# Nanobody design review: a Planctomycetota thioredoxin-like fold protein

The target was a thioredoxin-like fold domain-containing protein from Planctomycetota.

Target sequence: MIIEIFGKQDCKLCESAKKKITHFLQKWDVKGNVQVVFRDMETEEGAAEGDFFDVFEIPSVLLKEDRDSVVARWDGQAPPSDELQRRLCA

Starting nanobody, numbered sequentially rather than by an antibody scheme: QVQLQESGGGVVGPGGSLRLACAFSGRTGSIRNMAWFRQTPGEERDFVAAIRWSDGKASYGDFVEGRFTITRDNAKNTVNLQMNFLKPEDTADYYCAARVPITATGERIYWGQGTQVTVSS

Structure prediction before any mutation:
Amino acid sequence: MIIEIFGKQDCKLCESAKKKITHFLQKWDVKGNVQVVFRDMETEEGAAEGDFFDVFEIPSVLLKEDRDSVVARWDGQAPPSDELQRRLCA
Amino acid sequence: QVQLQESGGGVVGPGGSLRLACAFSGRTGSIRNMAWFRQTPGEERDFVAAIRWSDGKASYGDFVEGRFTITRDNAKNTVNLQMNFLKPEDTADYYCAARVPITATGERIYWGQGTQVTVSS
């Protein structure tokens, strides 16, 4: 499982989303099974990936099974904790 | 499912032009974005260009420097990459990709098999 977080360095909501996600992965004891990746949309690579995934709002959070499969996404917000738990801890 | 087939690769001299095409078939109304990537042996795939299906917005990798244009042709069900002023460093395998929703919450990235572009003196 991969969690990709699209955002910017000076985005408070993006930082809050990173902290919330990291906290719950540790709380649920699944941190070893989930890679968290931050895509900085102020870089060319991050902006290009954001365009390919239609990221219009930040933070955008994509839950991927692998590099080719997005199983859920949340745009403009962090994932609700119950929804994230259901997908990672089922 | 979506199937992708690239064409238009070949050998060209520096400063030359090539037009790549990516024919897509299957559930074509489900595509959200299409893109071109390129890869040289021993390296990861580099982003070249993308086109957003909803409004046709194009985006390009920095190395493109205005030399490439991505377009779609709705009549032929293709996405094309016009490549002008080609340089030896543009030599690579070029891959077409499509981002497609497959469920209410899931998406998949489909890839073609690639088409080789060689720019040689």

All structures and binding effects were computed, not measured.

## CDR3 and the target's D68–R73 stretch

The predicted verdict on R108K was essentially unchanged binding. In CDR3, arginine had rested against target D68 and hydrogen-bonded to target S69. Lysine kept only the D68 contact, so the hydrogen bond appeared dispensable. The starting design remained the parent sequence.

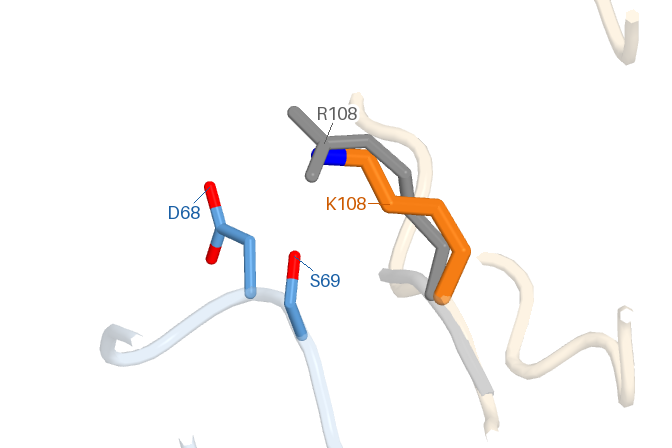
R108K beside target D68 and S69, with the old side chain gray, the new one orange and target residues blue. In every panel, a dashed line is a polar contact in that particular model; only those that persist from model to model count as bonds in the text.

N33R with R99K was predicted to reduce binding sharply. N33 in CDR1 had hydrogen-bonded to target D54 and the D51 backbone. R99 in CDR3 had lain against target F52 and F53, bonded to the F52 backbone and formed a salt bridge with D54. The variant could not be placed reliably, leaving the cause unresolved.

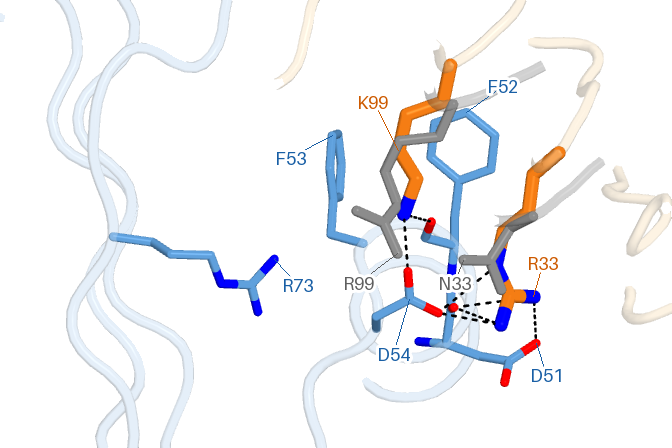
N33R and R99K near target D51, F52, F53, D54 and R73.

Variant G106T showed a gain in predicted affinity. The CDR3 glycine had only grazed target V70 and V71, whereas threonine settled against V71, and binder T105 gained a backbone hydrogen bond with target R73. A β-branched residue plausibly suited this strand. The variant became the parent sequence.

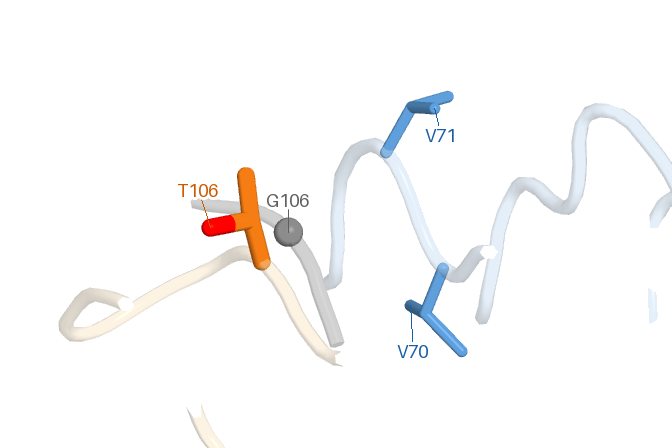
G106T beside target V70 and V71.

When the binder carried A97K and E107M, its expected affinity fell steeply. In CDR3, A97 had lain just within reach of target F52, while E107 had paired backbones with target V70 and formed a salt bridge with R73. Methionine could not supply that charge, but no dependable complex emerged to separate the mutations' effects.

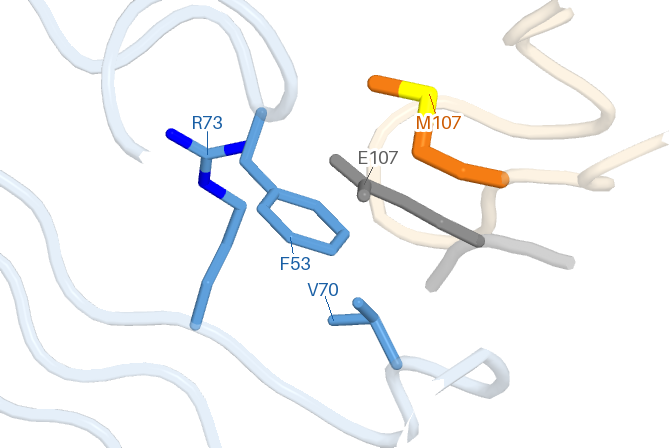
E107M near target F53, V70 and R73.

For S59E with E107Y, the predicted verdict was much weaker binding. S59 in CDR2 had touched target A48. The variant put an acid near that acidic helix and removed the one facing target R73. Either could have hurt, and the binding geometry was uncertain.

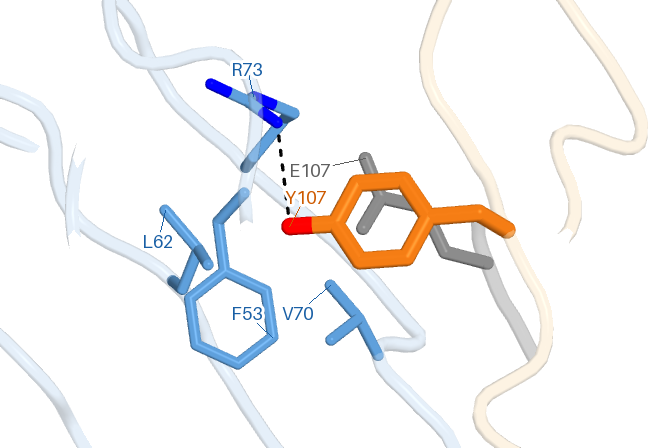
E107Y near target F53, L62, V70 and R73.

## The CDR loops and the interface rim

The prediction for R32L with R108Y was reduced binding. CDR1 position 32 stayed marginal to target D54. Tyrosine lay more fully against target D68 and S69 than arginine had, but binder T105 lost its bond to target R73 and binder E107 its packing with target V70. The added bulk may have displaced CDR3.

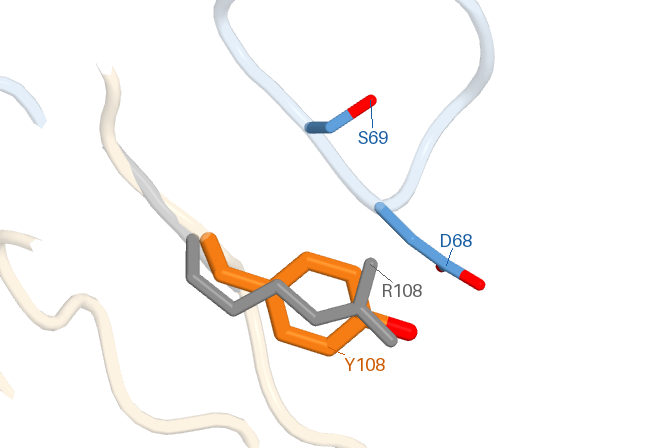
R108Y beside target D68 and S69.

Variant P101L with T105G gained predicted affinity. CDR3 position 101 made no lasting target contact with either side chain, and G105 gave up the backbone bond to target R73. Elsewhere, binder R52 met target F56 and binder I109 regained target F52, while other contacts lapsed, including binder K57's salt bridge to target D51. The contacts did not clearly explain the gain. Both mutations entered the parent sequence.

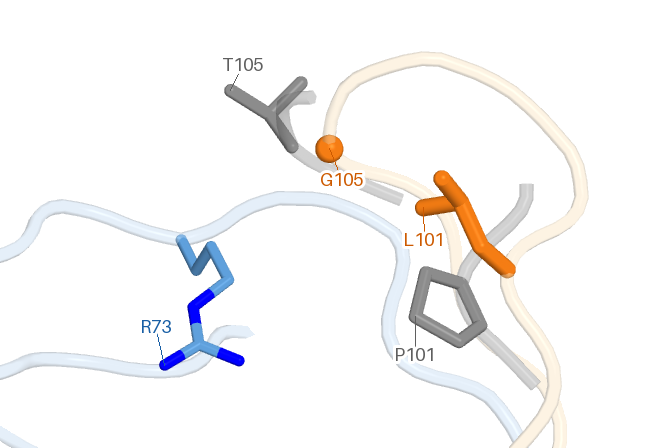
P101L and T105G, with target R73.

With S59E and R108K, the binder's expected affinity fell. Serine had only skimmed target D51, and glutamate pressed a like charge against it. Lysine preserved the hydrogen bond to target S69. Since R108K alone had been neutral in an earlier parent sequence, repulsion from E59 was the likelier cause.

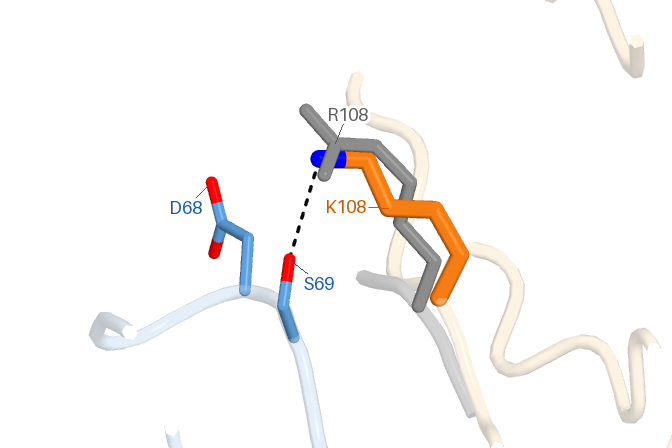
R108K beside target D68 and S69.

## The target's aromatic patch and neighbouring strand

The predicted verdict on R99L with I109Y was greatly reduced binding. Both original CDR3 residues had covered target F52 and F53, and I109 had also paired backbones with target D68. Leucine could not bridge to target D54, and tyrosine may have been too large, but the model found no convincing arrangement.

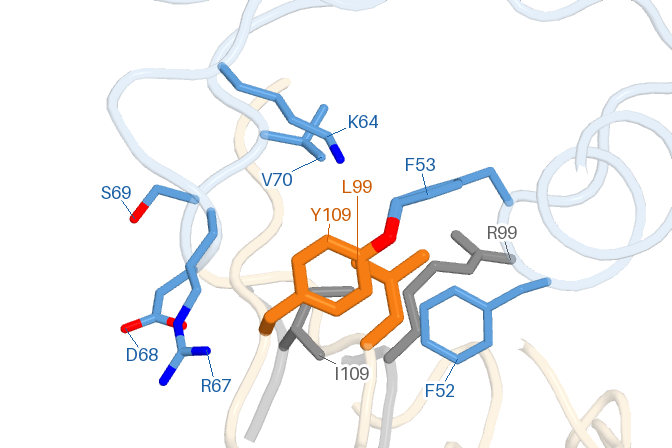
R99L and I109Y near target F52, F53 and R67–V70.

T106V with E107Q was predicted to weaken binding. Valine sat against target V71, which threonine had only brushed in this parent sequence. Glutamine kept the backbone bond and packing with target V70 but lost the R73 salt bridge, suggesting that charge mattered beyond shape.

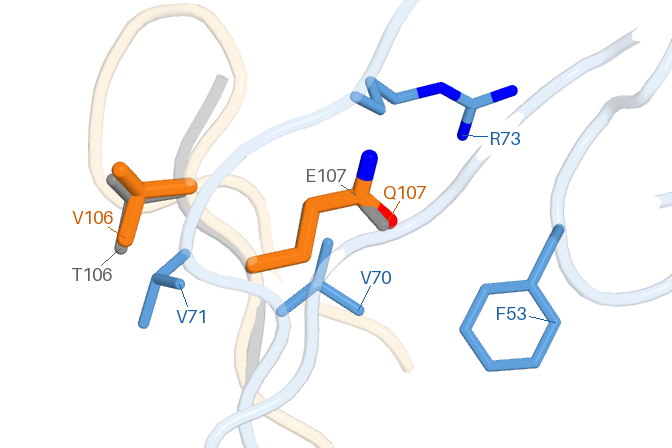
T106V and E107Q near target F53, V70, V71 and R73.

Variant S59R with R99Y showed a large loss in predicted affinity. R59 gained a salt bridge to target D51 and contact with A47 and A48. Y99 still covered target F52 and F53 and hydrogen-bonded to R73, but lacked arginine's bonds to D54 and the F52 backbone. The new contacts apparently could not compensate, though neither mutation was tested alone.

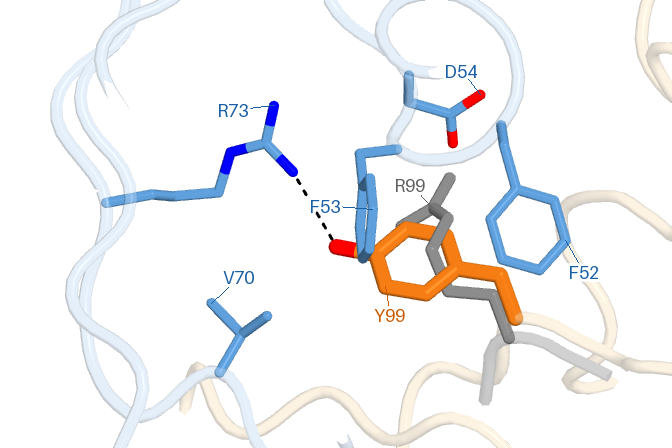
R99Y near target F52, F53, D54, V70 and R73.

When the binder carried W53L and I102L, its expected affinity rose. Neither position, in CDR2 and CDR3 respectively, held a target contact before or after. Binder K57 recovered its salt bridge to target D51, and binder F47 and A50 regained target E49 and F52, respectively, while binder R52 left target F56. The effect was presumably indirect, perhaps through loop shape. This became the parent sequence.

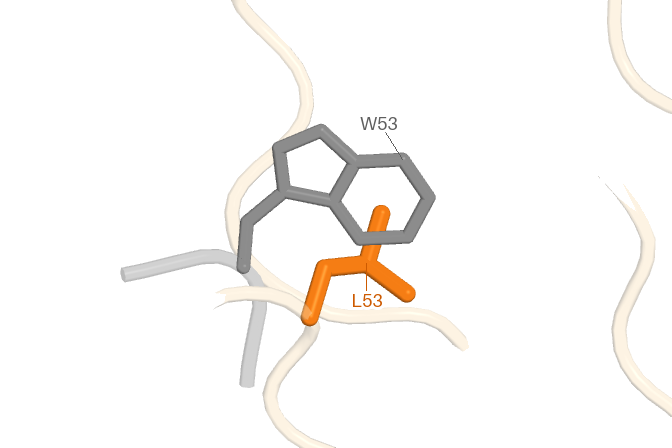
W53L, with no target residue close enough to draw.

For A98V with E107V, the predicted verdict was far weaker binding. A98 in CDR3 had been at the fringe of target F52. Valine added bulk there and, at 107, removed the partner of target R73. No trustworthy complex was obtained to apportion the loss.

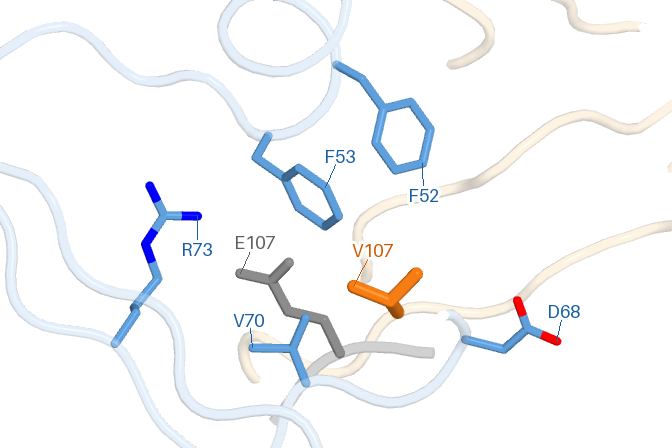
E107V near target F52, F53, D68, V70 and R73.

## CDR1 and CDR3 around target F52 and R73

M34V was predicted to leave binding about the same. Both side chains at this CDR1 position scarcely reached target F52. Binder R52 gained contacts with target D54 and F56, while contacts with target A48, E49 and F52 lapsed elsewhere, perhaps an even trade. The mutation was not kept.

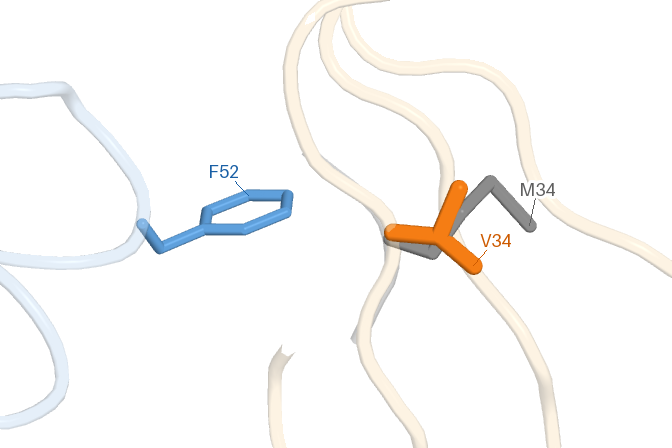
M34V near target F52.

Variant E107Q, on its own, lost predicted affinity. Glutamine again preserved the contacts with target V70 and gave up only the R73 salt bridge. This isolated the value of the negative charge and suggested that T106V was not needed to explain the earlier loss.

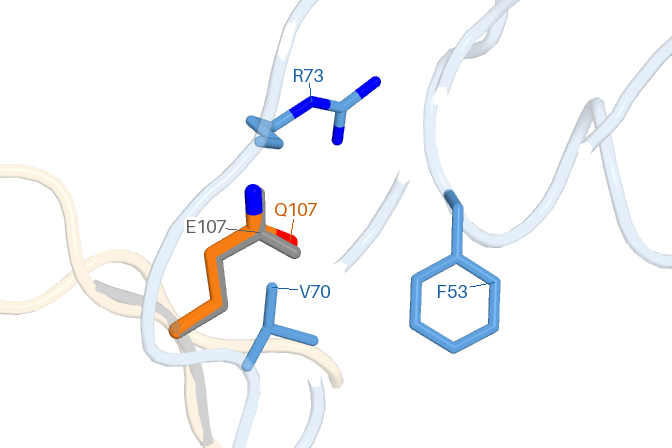
E107Q near target F53, V70 and R73.

With T106V and E107G, the binder's expected affinity dropped sharply. Valine touched target V71 as threonine now did. Glycine kept the backbone bond to target V70 but lost both the packing and the R73 salt bridge. Binder N33 also lost its bonds to target D51 and D54, so the disturbance seemed to spread, despite a new salt bridge from binder R32 to target D54.

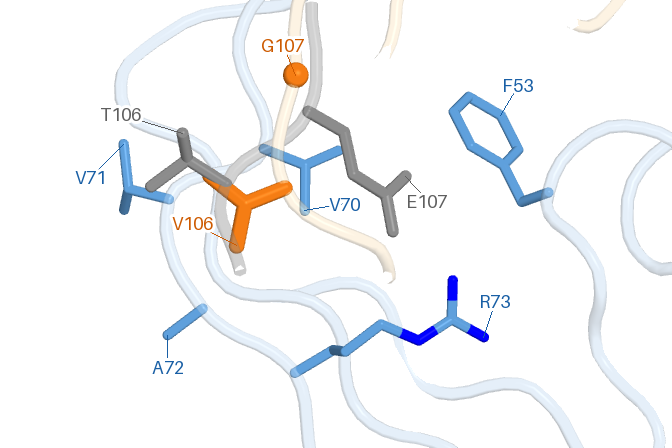
T106V and E107G near target F53 and V70–R73.

The predicted verdict on N33S with I109V was reduced binding. Serine still touched target F52 but traded the hydrogen bonds to D51 and D54 for one to the F52 backbone. Valine retained isoleucine's contacts with target F52, F53 and D68. That pointed toward N33S, although the smaller valine could have contributed.

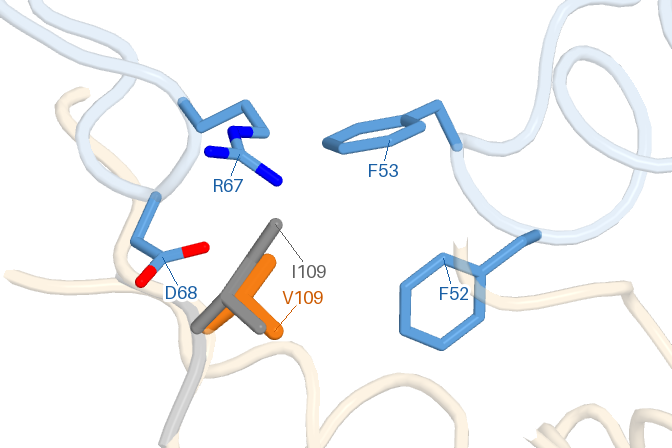
I109V near target F52, F53, R67 and D68.

## What the target wants from a binder

The best design carried W53L, P101L, I102L, T105G and G106T. It was predicted to bind far better than the starting nanobody, with a confidently modelled interface.

Final sequence: QVQLQESGGGVVGPGGSLRLACAFSGRTGSIRNMAWFRQTPGEERDFVAAIRLSDGKASYGDFVEGRFTITRDNAKNTVNLQMNFLKPEDTADYYCAARVLLTAGTERIYWGQGTQVTVSS

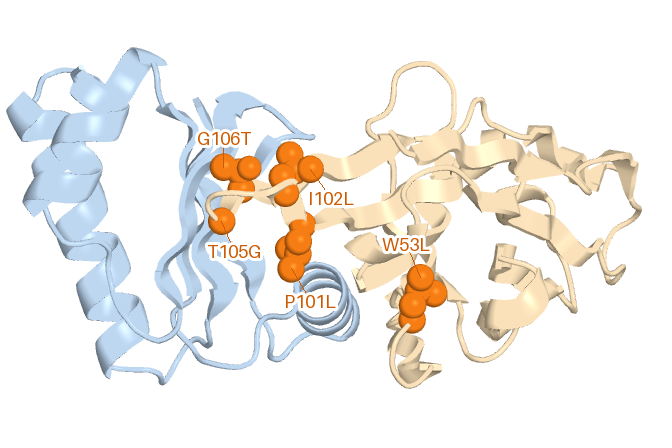
The final complex, with the target pale blue, the binder pale orange and side chains that differ from the start as orange spheres.

The predictions favored a CDR3 that paired its backbone with target D68 and V70 while covering target F52 and F53. The clearest requirement was glutamate at binder 107, facing target R73: every variant that replaced it fared worse. Threonine at binder 106, against target V71, outperformed glycine.

Around the target's aromatic patch, the predictions favored binder R99 bridging to target D54, binder N33 hydrogen-bonding to target D51 and D54, and the aliphatic binder I109. These were changed only in pairs of mutations, so their individual importance was less certain. Binder 59 appeared best left as serine beside target D51, while 108 tolerated lysine and 34 valine.

The changes to avoid were neutralizing binder 107 and, more tentatively, placing an acid at 59 or removing the polar contacts of 33 and 99. Loop positions without direct target contacts, including binder 53, 101 and 102, appeared worth varying around that core.